Our target is a bacterial glutaminase, an enzyme that converts glutamine to glutamate and ammonia.

Here is its sequence: MKIGVLALQGAIKLHQAHLEALGAKYIEVTGEKHLKEIDGLILPGGESSVMLKLVDIVGLGTELKAFAKSKPVWGICAGAILMARSVSCPIQPSYNVIDISIQRNAYGRQLESTEQIIDGYYVSFIRAPRILMVGKNVSVMKNLNNDPIWVESGNLMVTTFHPEINNATPSPWHIHFAKKCKGGS

And here is our starting design, a 67-residue minibinder: QHDPNIERYLVVLLIKDAQGRDIYKIIELELHKITKTVRTRAERILISELDAVIKRYRPDKIVWVED

Backbone model:
């Protein structure tokens, strides 16, 4: 099975070891051609405003939205922001593929990275966004301090934390996402 | 090396620090005009000296990103 990571900006290469440990082929997605080859897509952490601009420059936005309607997509941190219905603090465009409202962190504020153990696995929160609201068809899989940190809707998956930074490969979330990719059409 | 199919972008994200000073997060990247694919060459954080980076990198386009 082939799992792509949007390779325009951000924490891209850390996914390779996790995916290869599962027997999946790691594909760096930098254009429309790559989307046609993959069974599922990871939208990585990084700078959501920059990723959004780069997607526009490459002309990939329509194909990304179409992909998310029928194929598994996992948005991590900035990737979750790209997937959201609405984005605040500040307001930013998004693809509106999962029915959540999400709040961005301000740039230039204190750089803060924390590790937490979630389901027995160390994950990182790196200026993580906050999911403020979820729609009726969105399942909350995990909360931390009353904030949703992992939500799903059908083949779509969002985490505000980073399991890929932990080098104990594969992460439970990469395993879970790969199962979605096997079940997808 | 010069490749006429490669367009050089400098993407600039302006950030304010806690004291209100400008910090630039910059990304040097290449767009292949034919395949429409992107390769990131470098990411940097600058407190100043944006003009020096522009002169050294010689981008074809500068793209400002607002937060």
């Amino acid at each position: 099975m082939k799992i792509g990571v949007l390779a325009l900006q951000g924490a891209i290469k850390l996914h390779q070891a996790h995916l290869e440990a599962l027997g999946a082929k790691y594909i760096e997605v930098t254009g429309e051609k790559h989307l046609k080859e993959i069974d599922g897509l990871i939208l990585p952490g990084g700078e959501s405003s920059v990723m959004l601009k780069l997607v526009d420059i490459v002309g990939l936005g329509t194909e990304l939205k179409a992909f998310a309607k029928s194929k598994p997509v996992w948005g991590i941190c900035a990737g979750a922001i790209l997937m959201a219905r609405s984005v605040s603090c500040p307001i930013q465009p998004s693809y509106n593929v999962i029915d959540i409202s999400i709040q961005r962190n301000a740039y230039g504020r204190q750089l803060e990275s924390t590790e937490q153990i979630i389901d027995g696995y160390y994950v990182s929160f790196i200026r993580a966004p906050r999911i403020l609201m979820v729609g009726k068809n969105v399942s909350v899989m995990k909360n931390l301090n009353n904030d949703p940190i992992w939500v799903e809707s059908g083949n779509l998956m969002v985490t505000t934390f980073h399991p890929e930074i932990n080098n104990a490969t594969p992460s439970p979330w990469h395993i879970h996402f790969a199962k979605k990719c096997k079940g997808g059409s | 090396q010069h490749d006429p199919n490669i367009e050089r972008y400098l993407v600039v994200l302006l950030i304010k620090d806690a004291q209100g000073r400008d910090i630039y997060k910059i990304i040097e990247l290449e767009l292949h005009k034919i395949t429409k694919t992107v390769r990131t060459r470098a990411e940097r954080i600058l407190i100043s000296e944006l003009d020096a980076v522009i002169k050294r990198y010689r981008p074809d386009k500068i793209v400002w990103v607002e937060d």

The site on the target includes a helical stretch carrying S49, V50, K53, L54, I57 and V58. Nearby loops contribute A7, L8, Q9, T30, E47 and Y107, and a strand supplies R104. The binder meets this surface with four strands and its C-terminal tail.

At each step we alter the best design so far and compare the variant with it. All the structures and binding outcomes are computed, and none has been measured.

## Step 1: R8Y and D67N

We begin with two changes together. The binder's R8, on the first strand, has no steady contact with the target. Its D67, in the tail, forms a salt bridge with the target's R104.

With R8Y and D67N, this binder is predicted to grip the target better. Y8 makes no steady contact either, while N67 holds R104 through a hydrogen bond. A neutral partner seems acceptable to that arginine, but we cannot say which change brings the gain. Both carry forward.

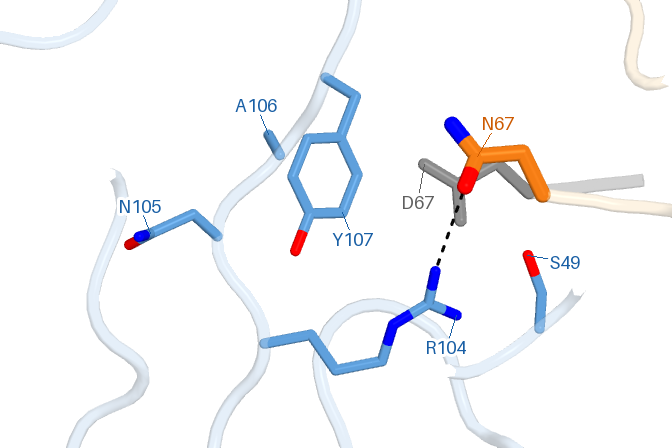
D67N near target S49, R104 and A106, with the old side chain in gray, the new one in orange and the target's residues in blue. Dashes in these pictures mark polar contacts in a single prediction; only those that persist from model to model count as bonds in the text.

## Step 2: V38H

On the third strand, V38 becomes histidine. The valine rests against the target's T30 and V58, and its backbone hydrogen-bonds to that of T30.

The V38H variant is expected to gain a great deal of affinity, and we keep it. H38 retains those contacts, lies against the target's L8, and hydrogen-bonds to the backbone of A7 and T30. Nearby, the binder's V11 and I27 reach target L54, and its L29 moves from L54 to V58. Its K25 loses a salt bridge with target E47, and its T37 eases away from T30. Histidine probably suits this spot because its ring can pair with backbone polar groups while sitting among hydrophobic side chains.

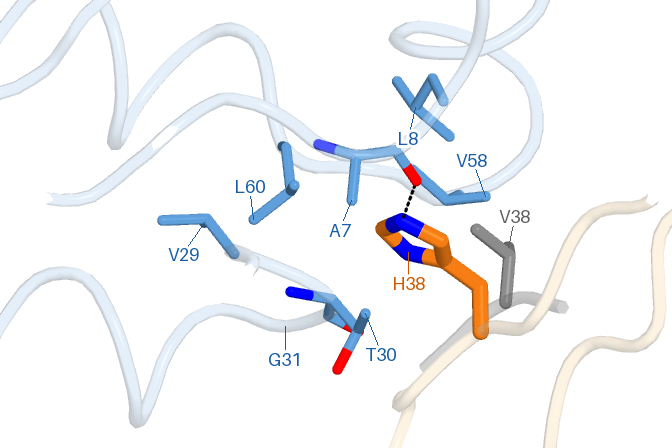
V38H among target A7, L8, T30 and V58.

## Step 3: L14P and H38I

Now that histidine, with its bonds to target A7 and T30, becomes isoleucine. The binder's L14, a first-strand residue with no lasting target contact, becomes proline.

With L14P and H38I in place, predicted binding falls sharply, so neither stays. I38 touches the target's L8 and V58 and keeps the backbone pairing with T30, but its side chain cannot hydrogen-bond. Proline, lacking a backbone NH, may also distort the first strand. This step alone cannot divide the blame.

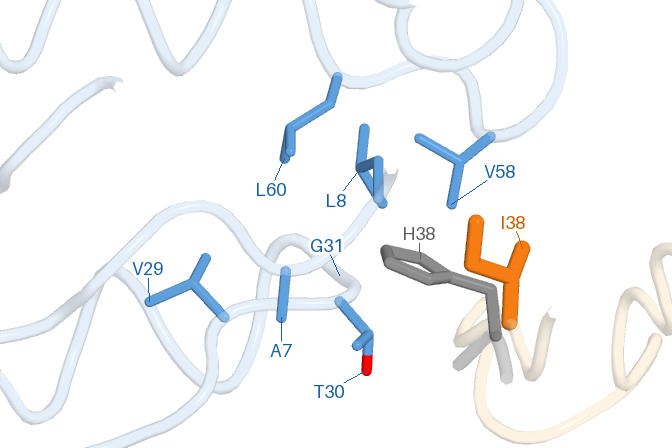
H38I beside target A7, L8, T30 and V58.

## Step 4: I27V

The binder's I27, on the second strand, touches V50 and L54 of the target helix. Valine trims it by one carbon.

With I27V, the modelled binder grips the target far better, and this becomes the best design so far. V27 stays against L54 and lets go of V50. The binder's K25 regains its salt bridge with target E47, though it also approaches the positive R127, and the backbone of binder E66 loses a hydrogen bond to target S49. Perhaps the smaller side chain lets the strand settle more comfortably.

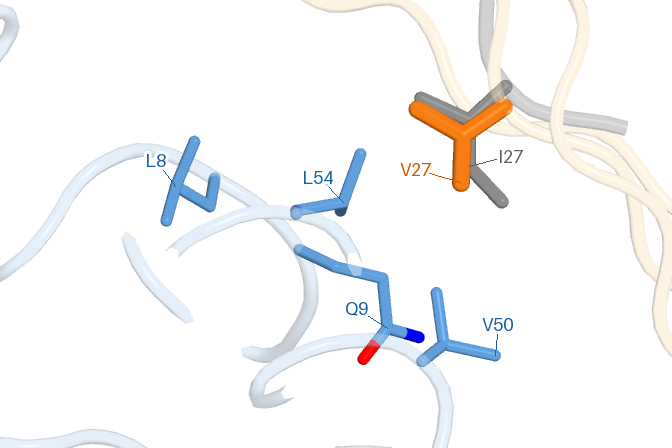
I27V with target L8, Q9, V50 and L54.

## Step 5: H38V

Next, binder position 38 returns to valine. The histidine it replaces sits among the target's L8, T30 and V58, bonded to the backbone of A7 and T30.

The H38V variant is predicted to lose much of its affinity, so H38 stays. Valine still touches T30 and V58 and bonds to T30 through its backbone, but the links to A7 and L8 are gone. This mirrors step 2 and supports the idea that the ring's hydrogen bonds matter.

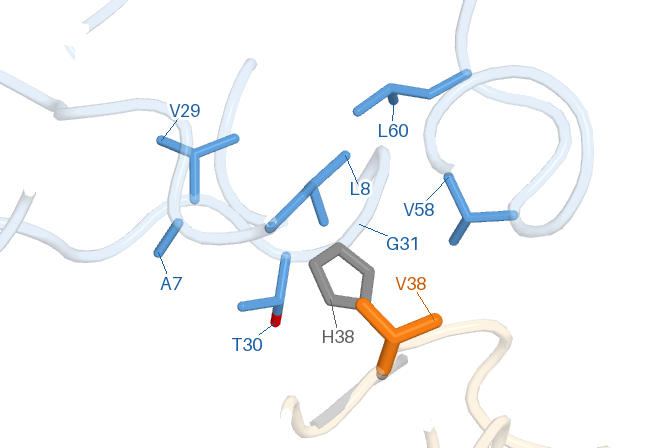
H38V surrounded by target A7, L8, T30 and V58.

## Step 6: K36L

The binder's K36, on the third strand, only grazes the target's T30 and G31. Here it becomes leucine.

With K36L in place, computed binding falls, and we keep the lysine. Leucine brushes the same residues just as lightly, and elsewhere the binder's V63 loses touch with target I57. The contacts do not clearly explain this result.

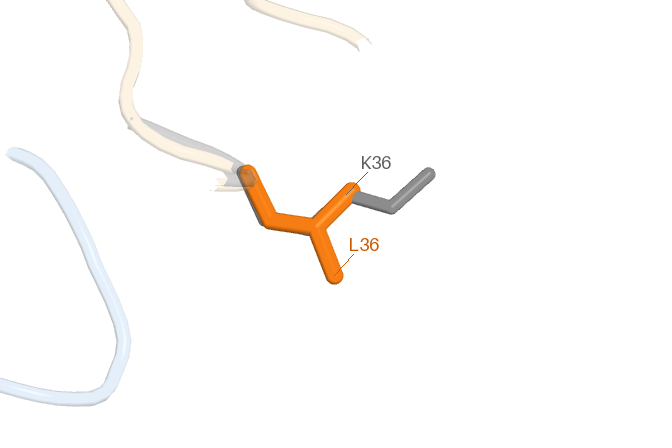
K36L, with no target residue close enough to be drawn.

## Step 7: L31D

On the second strand, the binder's L31 leans on the target's V58. It changes to aspartate, which is similar in size and negatively charged.

With L31D, this binder is expected to grip the target far worse, and the change is dropped. The binder adopts a different pose, with D31 against target V50. A likely reason is that a carboxylate beside V58 would give up water without gaining a polar partner.

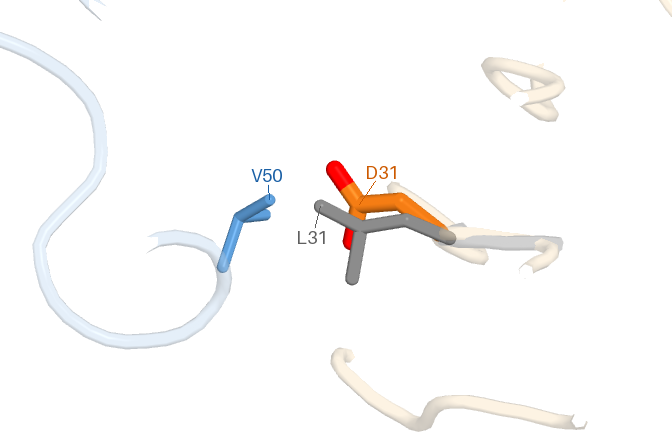
L31D near target V50, with the old binder laid onto the new pose.

## Step 8: H38I

Here H38I comes by itself, replacing the ring that touches target L8, T30 and V58 and bonds to the backbone of A7 and T30.

The H38I variant is predicted to lose affinity, so we again keep histidine. I38 preserves contact with L8 and V58 but lacks the side-chain hydrogen bonds. The loss is milder than with valine, perhaps because isoleucine still reaches L8. It is also milder than in step 3, hinting that L14P did harm there, although the parent designs differ.

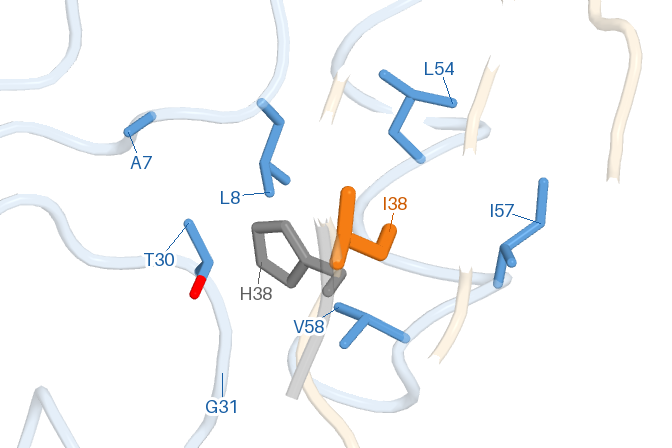
H38I with target A7, L8, T30, L54 and V58.

## Step 9: H38W

What about a larger ring? Tryptophan, which also carries an NH, takes the place of the binder's H38 beside target A7, L8, T30 and V58.

With H38W in place, modelled binding falls steeply, and we set it aside. W38 keeps backbone bonding to T30 and contact with V58, but loses A7 and L8. The pose shifts, rearranging the first strand's contacts along the target helix. Tryptophan is probably too bulky to sit as histidine does.

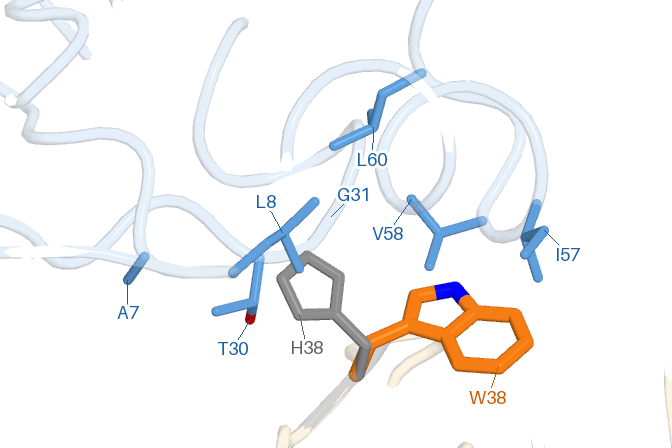
H38W alongside target A7, L8, T30 and V58.

## Step 10: L29I

The binder's L29, on the second strand, nestles against the target's L54, I57 and V58. Isoleucine has the same atoms but branches closer to the backbone.

With L29I, the predicted grip is far worse, and leucine stays. The binder can no longer be placed reliably, so we have no new contacts to read. We might infer that this hydrophobic patch is selective about shape.

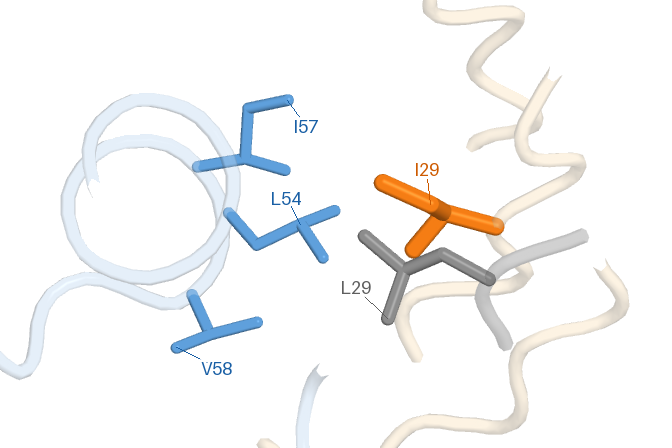
L29I facing target L54, I57 and V58.

## Step 11: V11L

On the first strand, the binder's V11 touches the target's L54. Leucine extends its reach.

The V11L variant is expected to lose affinity and is not kept. L11 touches the target's K53 and I57 as well as L54, and the binder's L31 gains contact with I57 while its V63 loses it. The extra bulk may crowd a region that already fits, so touching more residues need not help.

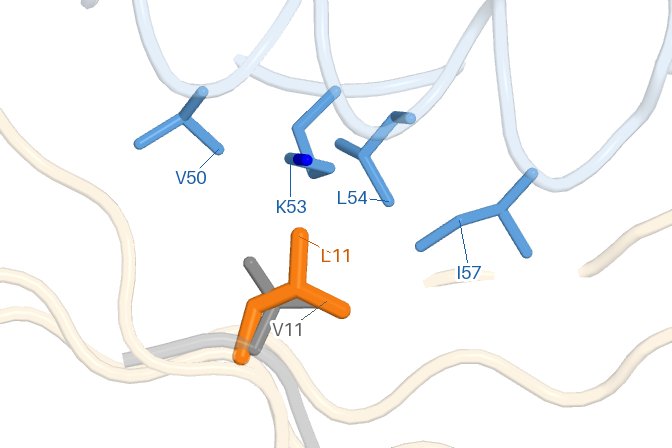
V11L opposite target V50, K53, L54 and I57.

## Step 12: K25N

The binder's K25, on the second strand, lies along the target's E47 and forms a salt bridge with it, close to the like charge of R127. It becomes the shorter, neutral asparagine.

With K25N in place, predicted binding drops a long way, and the change is discarded. No dependable pose emerges. The cause could be loss of the charge or loss of lysine's long hydrocarbon stem, since asparagine removes both.

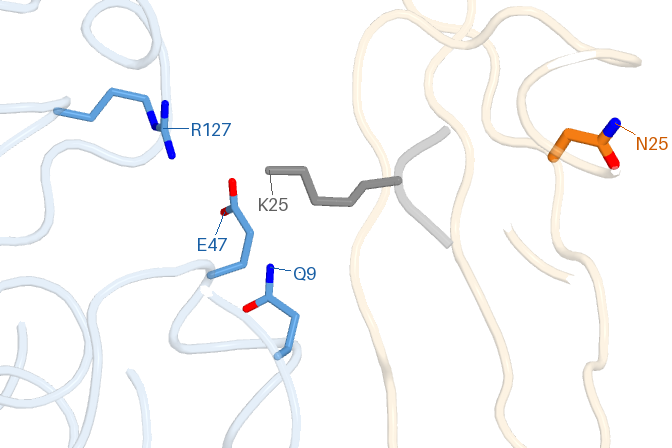
K25N near target Q9, E47 and R127, with the variant laid onto the earlier design's pose.

## Step 13: K25L

The same lysine, paired with target E47 and near R127, now becomes leucine.

With K25L, this binder is predicted to grip the target better, and we carry it forward. L25 still lies against E47, with neither the salt bridge nor the repulsion from R127. So the charge appears dispensable. Asparagine also removes that repulsion yet fares poorly, which suggests that this position needs nonpolar bulk against E47, something lysine and leucine both supply.

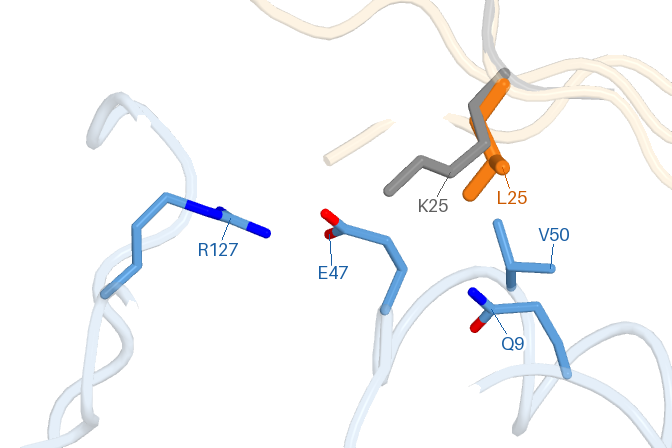
K25L beside target Q9, E47, V50 and R127.

## Step 14: T37D

Back on the third strand, the binder's T37 makes only glancing contact with the target's T30. It changes to aspartate.

The T37D variant is expected to lose affinity heavily, so threonine remains. Its position on the target is uncertain, and that faint original contact hardly explains the loss. Aspartate suits strands less well than threonine and may unsettle the backbone next to H38.

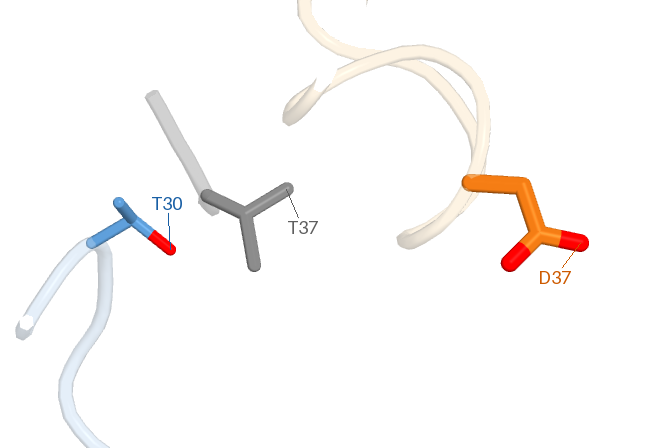
T37D near target T30, with the variant overlaid on the earlier design's pose.

## Step 15: Y9F

The binder's Y9, on the first strand, rests on the target's I57. Phenylalanine keeps the ring and removes the hydroxyl.

With Y9F in place, computed binding falls sharply, and we retain tyrosine. The variant has no trustworthy placement. Y9 shows no hydrogen bond to the target, so the contacts leave this unexplained; the hydroxyl might matter within the binder itself.

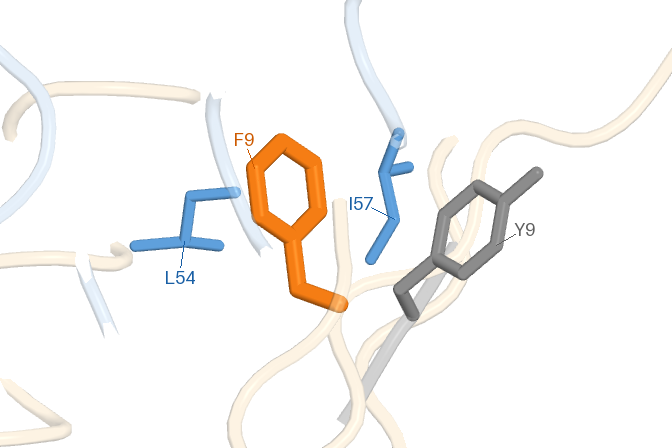
Y9F by target L54 and I57, with the variant placed in the earlier design's pose.

## Step 16: G20D and V65H

The binder's G20, on the second strand and without steady target contact, becomes aspartate. Its V65, on the fourth strand against the target's S49, V50 and K53, becomes histidine.

With G20D and V65H, the modelled grip is far worse, and neither is kept. There is no reliable pose to inspect. Histidine could crowd the helix, or replacing glycine could strain the fold, but we cannot separate the two.

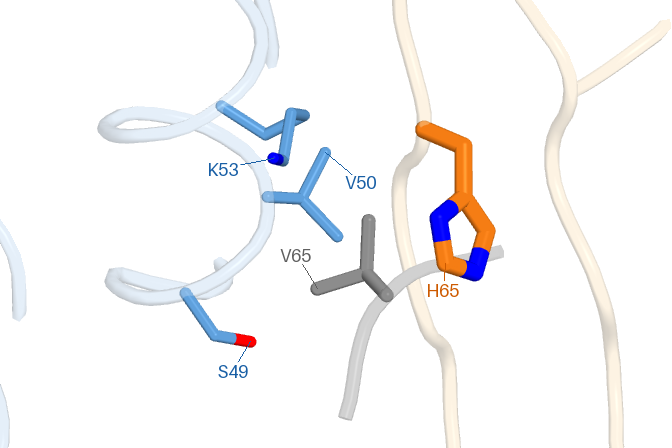
V65H against target S49, V50 and K53, with the variant superimposed on the earlier design's pose.

## The best design and what the target wants

The overall best comes from step 13 and carries R8Y, K25L, I27V, V38H and D67N. It is predicted to bind far better than the start, with a confidently modelled interface.

Here is its sequence: QHDPNIEYYLVVLLIKDAQGRDIYLIVELELHKITKTHRTRAERILISELDAVIKRYRPDKIVWVEN

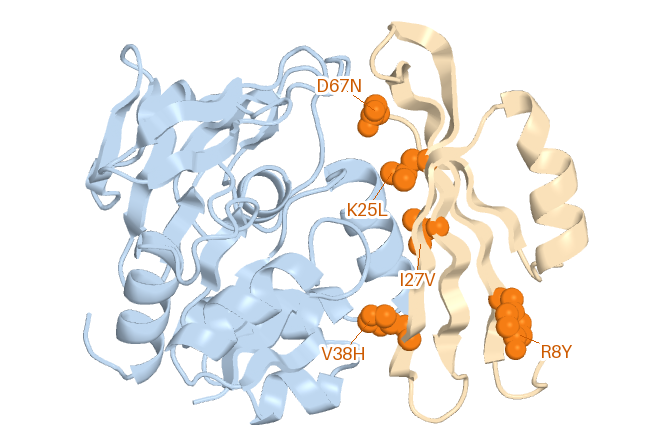
The whole final complex, with the target in pale blue, the binder in pale orange and the side chains that differ from the start as orange spheres.

So what does this target want? The predictions favor histidine at binder position 38, where it bonds to the backbone of target A7 and T30 while fitting against L8 and V58. Nearby, the binder's T40 bonds to the backbone of L8.

Along the target helix, they favor a closely fitted, largely hydrophobic face. The binder's Y9 meets I57, its small V11 and V27 meet L54, and its L29 and L31 cover V58, while its V63 and V65 lie against K53. Beside target E47, they prefer leucine at binder position 25, even over a salt bridge. In the tail, N67 offers hydrogen bonds to target S49 and R104, though its benefit is never separated from that of R8Y.

They argue against valine, isoleucine or tryptophan at binder position 38, extra bulk at 11 or 27, a negative charge at 31 or 37, a short polar residue at 25, and leucine at 36. Even conservative swaps deserve caution here: the predictions strongly favor leucine over isoleucine at 29, and tyrosine over phenylalanine at 9.